# Nanobody variants against a TusA family sulfurtransferase

The nanobody covered a mostly helical surface of its target, a sulfurtransferase TusA family protein from Alphaproteobacteria. This surface offered a nonpolar patch of proline and leucines beside a loop cysteine, along with lysines, an arginine and a glutamate.

Target sequence: METLDVRGLKCPLPVLKANKALRGMAPGAELLVLATDPAAEKDFPAFAEETGHGLVSLAKEDEVLRVVLRRREG

Starting nanobody: QWQLVESGGGLVQAGGSLRLSCTASGRSDLPYVEGWYRQTAGNEREWVAFIWDDGFALYADSVKGRFTISRDNAKNTVYLQMNSLKPEDTAVYYCARFEFPDDELGYYDYWGQGTPVTVSS

Predicted complex (target, then binder):
């Protein structure tokens, strides 16, 4: 599983970098995103809905949001 | 070196429309995204819409359905069509370009000077 570390970056950079990473991945592959911006907690679910990528999990621990996204088909 | 020049801002009545333009003068082969932020006095800037180099667009919830971002590659210009404007849309609108080299955290950012938009009730 590929990991994208965007801790310290603020909206919208975490979502922009995640989108770029997913576009370079095979359909069905999973991306782990690490983010600290409070906005990311709302931004990643909205991003997944808008793009069609899967939101596999979203969990926050010690101010770090861990998002697992699945590259959509197509 | 990139230069971004915005135009199209101004004063408009609520319910009206404006089209912002952002023309870039540089060239690069890096993957990129372009889009718009806006900022009101005393607040942090907020993103509005972005369009990727393959035409995919993403919108903030507050503008979804009212704003449309598009790109004319021949003119190296990004447009923001703003319809059904509300007083809450009043802000300085900034064009931005982000380029992503082959590094997971690295990016280059380029910003326009800002174009004011005022929506009166």
């Amino acid at each position: 599983m590929e990991t994208l570390d965007v801790r310290g970056l603020k909206c919208p950079l975490p979502v922009l970098k995640a989108n770029k990473a997913l576009r370079g991945m095979a359909p069905g592959a999973e991306l782990l995103v690490l983010a600290t911006d409070p906005a990311a907690e709302k931004d990643f679910p909205a991003f997944a809905e808008e793009t069609g990528h899967g939101l596999v999990s979203l969990a926050k621990e010690d101010e770090v949001l861990r998002v697992v996204l699945r590259r959509r088909e197509g | 070196q990139w230069q971004l020049v915005e135009s199209g801002g101004g004063l408009v009545q609520a319910g009206g429309s404006l089209r912002l333009s952002c023309t870039a003068s540089g060239r690069s082969d890096l993957p990129y995204v372009e889009g718009w932020y806006r900022q009101t006095a005393g607040n942090e800037r907020e993103w509005v819409a972005f369009i990727w180099d393959d035409g995919f667009a993403l919108y903030a919830d507050s503008v979804k359905g009212r704003f449309t971002i598009s790109r004319d590659n021949a003119k190296n210009t990004v447009y923001l069509q703003m319809n059904s404007l509300k007083p809450e849309d009043t802000a300085v609108y900034y064009c931005a370009r982000f380029e992503f080299p082959d590094d997971e955290l690295g990016y280059y950012d380029y910003w326009g000077q800002g174009t004011p938009v005022t929506v009166s009730s």

Every binding outcome here, like every structure, was computed rather than measured. Numbering is sequential along each chain and follows no antibody scheme.

At the start, binder Tyr37 and Phe50 lay against target Pro12, while binder Val33, Trp52, Phe98 and Phe100 surrounded target Leu16. Binder Asp53 and Asp54 formed salt bridges with target Arg23. Each step was made from, and compared with, the best design so far, called the reference.

## Step 1: F56T+G106D

A quick pass on F56T+G106D predicted little change in binding. In CDR2, Thr56 kept the phenylalanine's contact with target Thr51. In CDR3, Asp106 kept the backbone hydrogen bond to target Lys17, an interaction that needs no particular side chain. The start remained the reference.

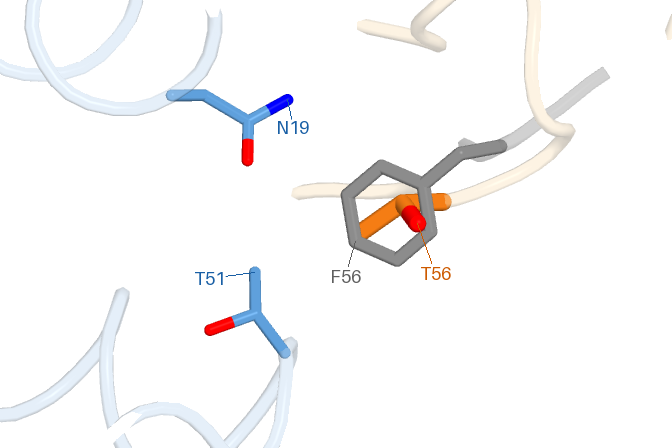
F56T is shown with target Asn19 and Thr51, the old side chain in gray, the new in orange and target residues in blue. Here and below, any dashes link polar atoms that lie close in one sampled model; only those that persist from model to model count as bonds in the text.

## Step 2: L105E

Compared with the reference, the binder carrying L105E showed about the same predicted affinity. Leu105 in CDR3 had touched target Val6 and made a backbone hydrogen bond to target Lys17, whereas glutamate found no lasting partner. Those contacts therefore seemed dispensable. The edit was not kept.

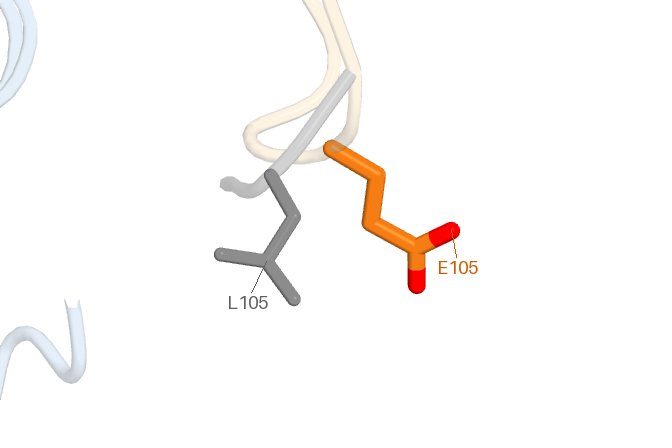
L105E is shown with the old binder laid onto the new pose and no target residue close enough to draw.

## Step 3: E104D

For E104D, the computed result was that binding held. Glu104 in CDR3 had made a backbone hydrogen bond to target Lys17. The variant could not be placed reliably, so the fate of that bond was unknown. The reference stood.

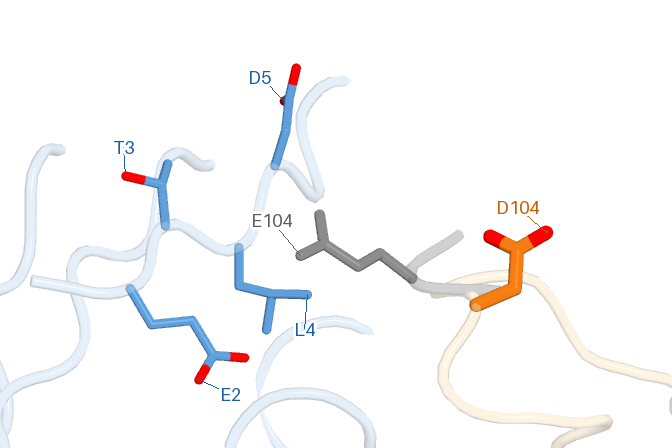
E104D is shown laid onto the earlier design's pose, with target Glu2, Thr3, Leu4 and Asp5.

## Step 4: D53E+D54E

With D53E+D54E, the binder was predicted to grip the target about as well as before. Both longer CDR2 acids kept their salt bridges to target Arg23, whose flexible side chain could presumably accommodate either length. Some CDR3 contacts with target Lys17 and Val6 lapsed. Neither edit was carried forward.

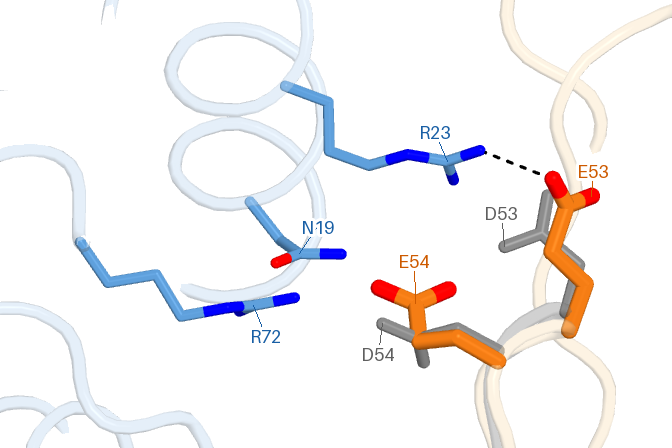
D53E+D54E is shown with target Asn19, Arg23 and Arg72, the old binder laid onto the new pose.

## Step 5: W52G+F56T

In the model, W52G+F56T seemed binding-neutral. Removing the CDR2 tryptophan ended its packing against target Leu16 and Asn19, and Thr56 only grazed target Asn19 and Thr51. Binder Leu58 reached target Leu16 and binder Tyr37 hydrogen-bonded to the backbone of target Cys11, perhaps compensating. The reference was unchanged.

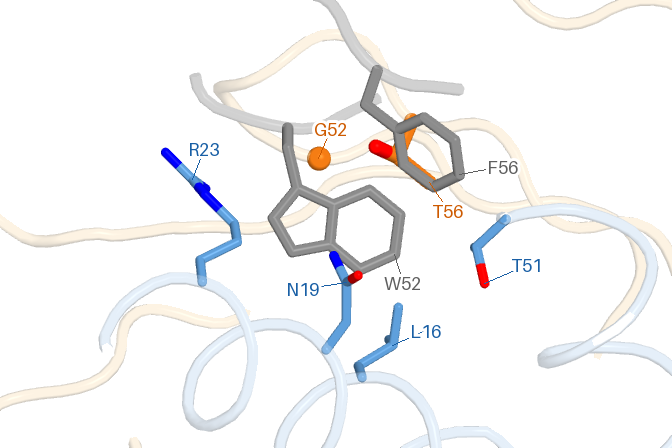
W52G+F56T is shown with target Leu16, Asn19, Arg23 and Thr51.

## Step 6: W52L+F100L

Against the reference, the binder carrying W52L+F100L showed a large gain in predicted affinity. Leu100 in CDR3 kept the phenylalanine's contacts with target Leu16 and Lys17 and added target Lys20. Leu52 in CDR2 left target Leu16 but stayed on target Asn19. Binder Val33 and Phe98 now reached target Pro12, and binder Asp54 hydrogen-bonded to target Asn19.

Smaller side chains may have let the binder settle closer, with leucine suiting the nonpolar stems of the lysines, though neither edit was tested alone. This variant became the reference.

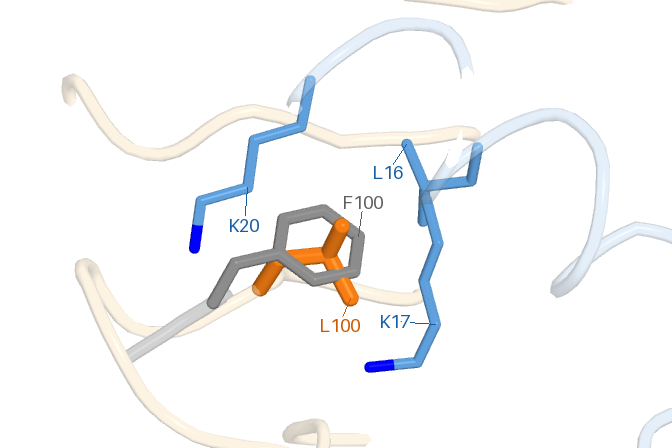
F100L is shown with target Leu16, Lys17 and Lys20.

## Step 7: L52A

After L52A, predicted binding held. Leucine had rested against target Asn19, which alanine only brushed, suggesting that bulk at this CDR2 position contributed little. The reference kept Leu52.

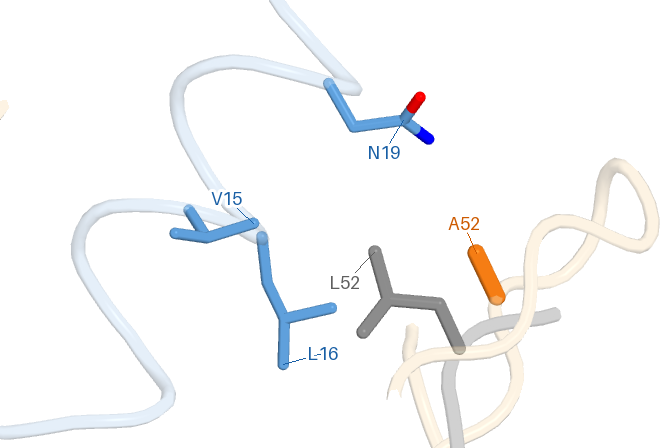
L52A is shown with target Val15, Leu16 and Asn19.

## Step 8: F56T+L58F

With F56T+L58F, the modelled grip was about the same. In the reference, binder Phe56 lay against target Val15, Ala46, Phe47 and Glu50, while Thr56 met only target Glu50 and Thr51. Binder position 58, however, traded target Asp43 for Val15, Ala46 and Phe47. One CDR2 ring apparently stood in for the other on this nonpolar patch. The pair was not kept.

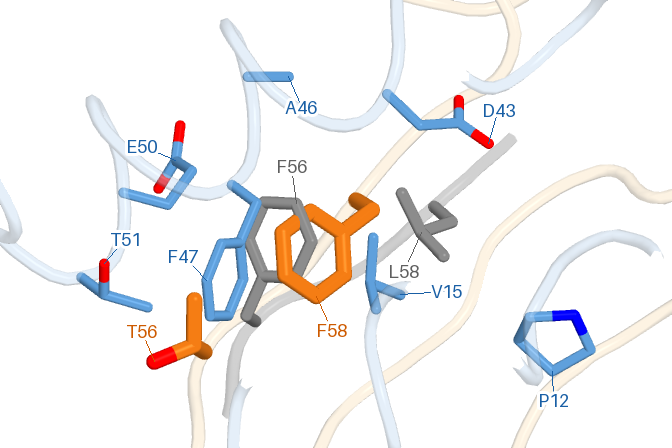
F56T+L58F is shown with target Pro12, Val15, Asp43, Ala46, Phe47, Glu50 and Thr51.

## Step 9: P101E

A quick pass on P101E predicted weaker binding. Pro101 in CDR3 had made a backbone hydrogen bond to target Lys20, which glutamate hardly reached despite its complementary charge. Binder Pro31, Val33 and Leu100 also lost packing. Proline's rigidity probably held the loop in a useful shape, and it stayed.

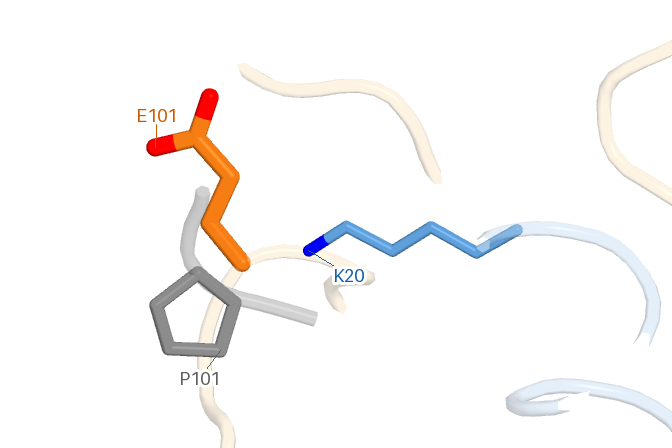
P101E is shown with target Lys20.

## Step 10: F50W+L100W

Relative to the reference, the binder carrying F50W+L100W showed a large loss of predicted affinity. Phe50 in CDR2 had covered target Pro12, and Leu100 in CDR3 had met target Leu16, Lys17 and Lys20. No trustworthy pose emerged, so crowding by either tryptophan was only a plausible explanation. Both edits were dropped.

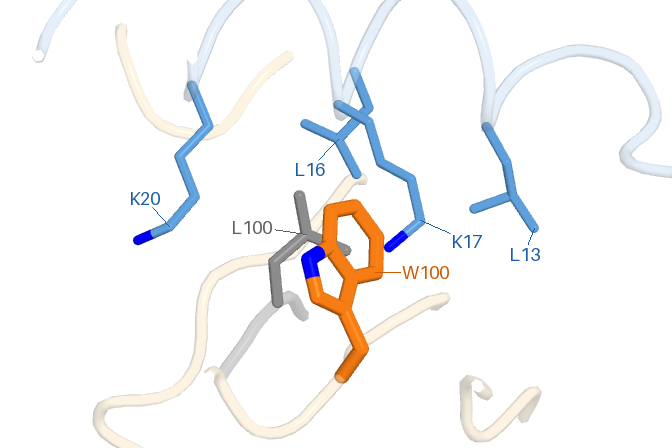
L100W is shown with target Leu13, Leu16, Lys17 and Lys20.

## Step 11: D53N+L105I

For D53N+L105I, computed binding worsened. Neutral Asn53 in CDR2 lost the salt bridge to target Arg23. Ile105 in CDR3 made a backbone hydrogen bond to target Lys17, which leucine had only skimmed. Either the lost charge or isoleucine's branching near the backbone could have been responsible. The reference stood.

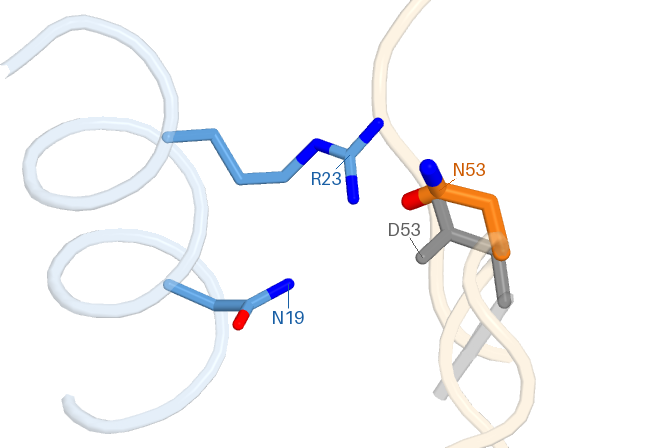
D53N is shown with target Asn19 and Arg23.

## Step 12: Y32V

With Y32V, the binder was predicted to grip the target less well. Tyr32 in CDR1 had only glancing contact with target Leu16, and valine made no steady contact. Binder Val33 and Phe98 both came off target Pro12, so the tyrosine may have braced the residues that did the packing. It was retained.

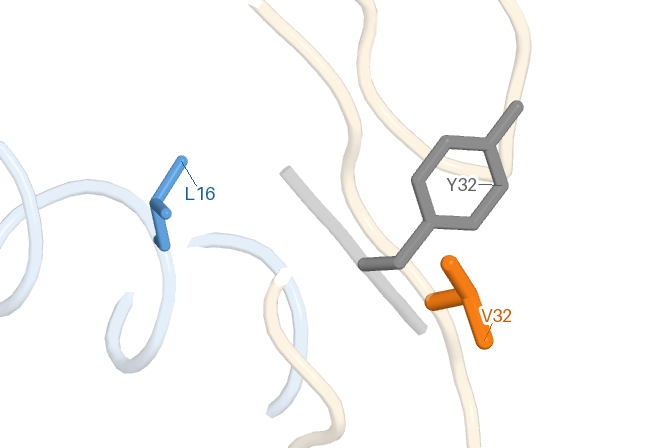
Y32V is shown with target Leu16.

## Step 13: D53Q+D102Q

By prediction, D53Q+D102Q seemed binding-neutral. Gln53 in CDR2 reduced the salt bridge with target Arg23 to a faint touch, and Gln102 in CDR3 lost a marginal contact with target Lys20. The bridge thus appeared nonessential, which argued against blaming step 11 on charge alone. Neither edit was kept.

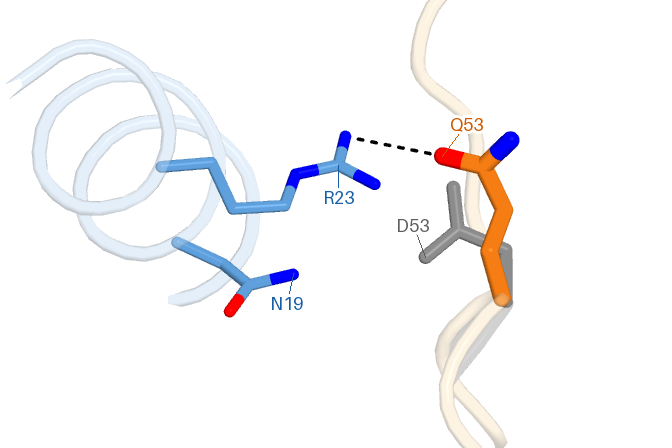
D53Q is shown with target Asn19 and Arg23.

## Step 14: V33F

Compared with the reference, the binder carrying V33F lost predicted affinity. Val33 in CDR1 had fitted against target Pro12 and Leu16, whereas phenylalanine lay on target Leu16 and Asn19. Binder Leu52 and Asp54 lost their hold on that asparagine, and binder Phe98 left target Pro12. The ring seemed to displace its neighbours, outweighing new contacts elsewhere, and was dropped.

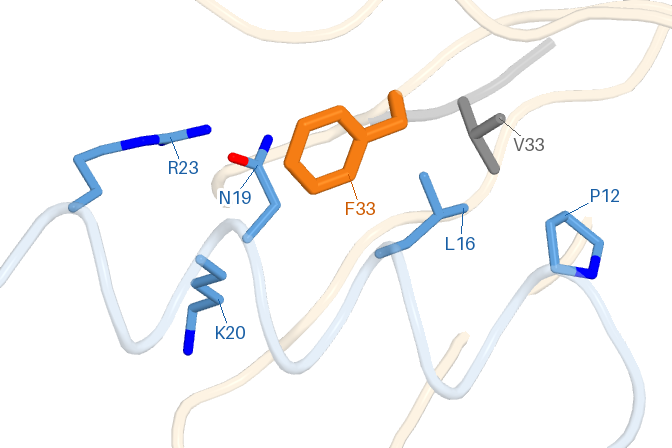
V33F is shown with target Pro12, Leu16, Asn19, Lys20 and Arg23.

## Step 15: F50L

After F50L, modelled binding worsened. Leucine at this CDR2 position still met target Pro12, although binder Phe98 lost target Leu13. A short, branched side chain may have filled the space less well, but the contacts explained little. The edit was not kept.

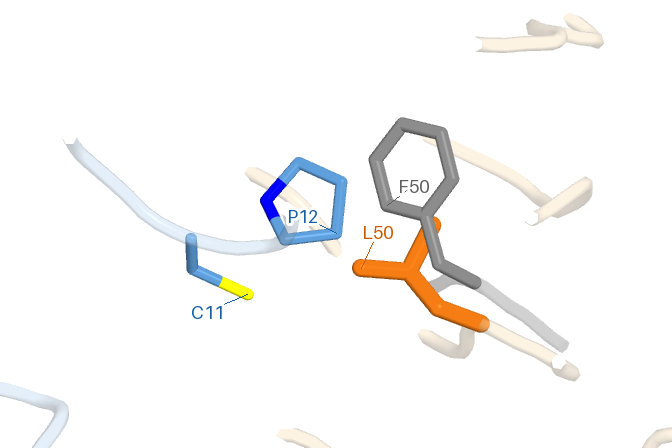
F50L is shown with target Cys11 and Pro12.

## Step 16: F98L+L105I

With F98L+L105I, the predicted grip weakened. In CDR3, Phe98 had pressed on target Pro12 and Leu13, but Leu98 only brushed target Leu13 and Leu16. Position 105 stayed at the fringe of target Lys17, and binder Asp102 gained a salt bridge to target Lys20. Lost ring packing was a plausible cause, although L105I had also featured in step 11's decline. The reference stood.

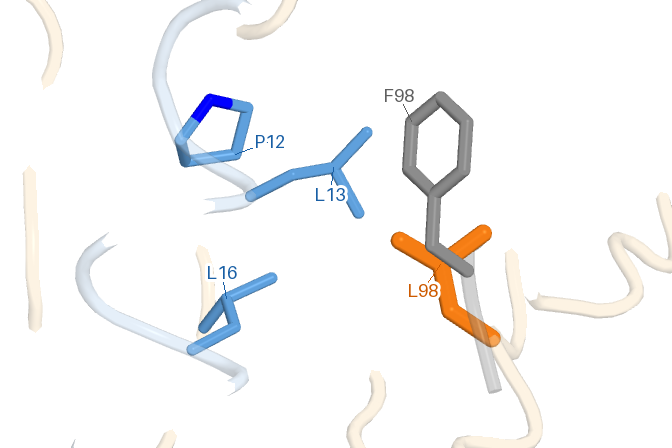
F98L is shown with target Pro12, Leu13 and Leu16.

## Step 17: F50M

A quick pass on F50M predicted stronger binding. Met50 in CDR2 sat on target Pro12 as phenylalanine had, so the contacts did not account for the gain. A flexible, unbranched chain may follow the proline's surface better than a rigid ring or a forked leucine. This variant became the reference.

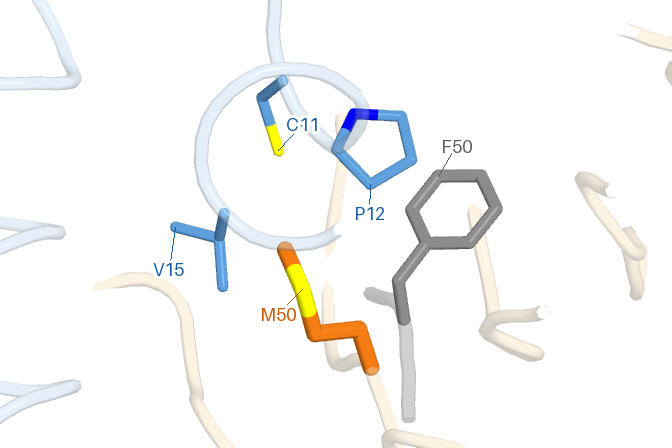
F50M is shown with target Cys11, Pro12 and Val15.

## Step 18: L52G+A57R

Against that reference, the binder carrying L52G+A57R gained predicted affinity. Gly52 gave up leucine's contacts with target Val15, Asn19 and Phe47, and binder Phe56 took them over, leaving target Glu50. Arg57 made a backbone hydrogen bond to that glutamate, which alanine had scarcely touched. Glycine may have made room for the ring, but the effects of these CDR2 edits were not separated. Both were carried forward.

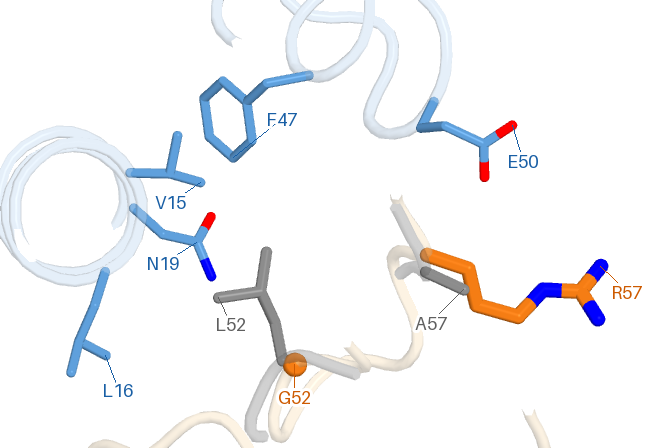
L52G+A57R is shown with target Val15, Leu16, Asn19, Phe47 and Glu50.

## Step 19: F56T+F98I

For F56T+F98I, computed binding worsened sharply. Phe56 in CDR2 had covered target Val15, Asn19, Phe47 and Thr51, while threonine only grazed target Asn19 and Thr51. In CDR3, position 98 traded target Pro12 for Leu13. Binder Arg57 also lost its hydrogen bond.

F56T had been tolerated in earlier pairs, so the loss could reflect F98I, a greater reliance on Phe56 in this design, or both. Neither edit was kept.

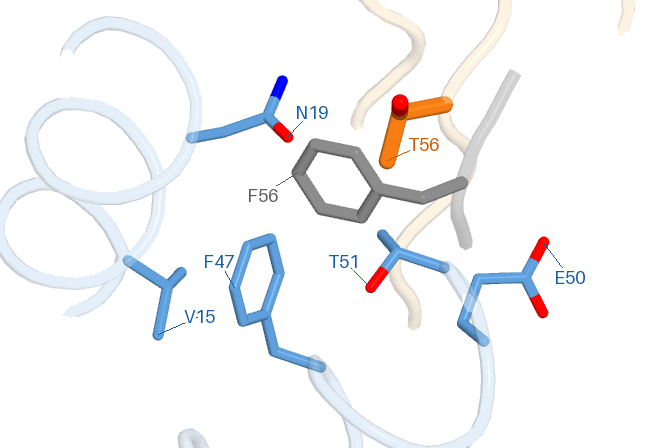
F56T is shown with target Val15, Asn19, Phe47, Glu50 and Thr51.

## Final design: F50M+W52G+A57R+F100L

The best design came from step 18. Its predicted binding was far better than the start's, and its interface was modelled with confidence.

Final sequence: QWQLVESGGGLVQAGGSLRLSCTASGRSDLPYVEGWYRQTAGNEREWVAMIGDDGFRLYADSVKGRFTISRDNAKNTVYLQMNSLKPEDTAVYYCARFELPDDELGYYDYWGQGTPVTVSS

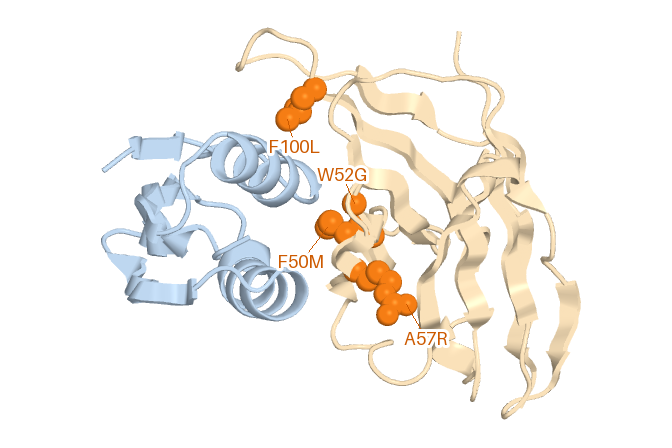
The whole final complex is shown with the target pale blue, the binder pale orange and the side chains that differ from the start as orange spheres.

## What this target wants from a binder

The predictions favored closely fitted nonpolar side chains over target Pro12 and Leu16: a small valine at binder position 33, methionine at 50 and phenylalanine at 98. They also favored leucine at 100, lying along target Lys17 and Lys20. The evidence for positions 98 and 100 came from paired edits only.

In CDR2, they favored an aromatic ring over target Val15 and Phe47, supplied by binder Phe56, together with glycine at 52 and arginine at 57, which bonded through the backbone to target Glu50. Binder Asp54 met target Asn19 and Arg23, while the charge at binder position 53 appeared replaceable in at least one setting. Binder Tyr32 and Pro101 were best left alone, probably because they shaped their loops.

The predictions disfavored phenylalanine at 33, leucine at 50, tryptophans at 50 and 100 together, and every pair that removed the ring at 98 or placed isoleucine at 105. On this surface, fit appeared to matter more than side-chain size.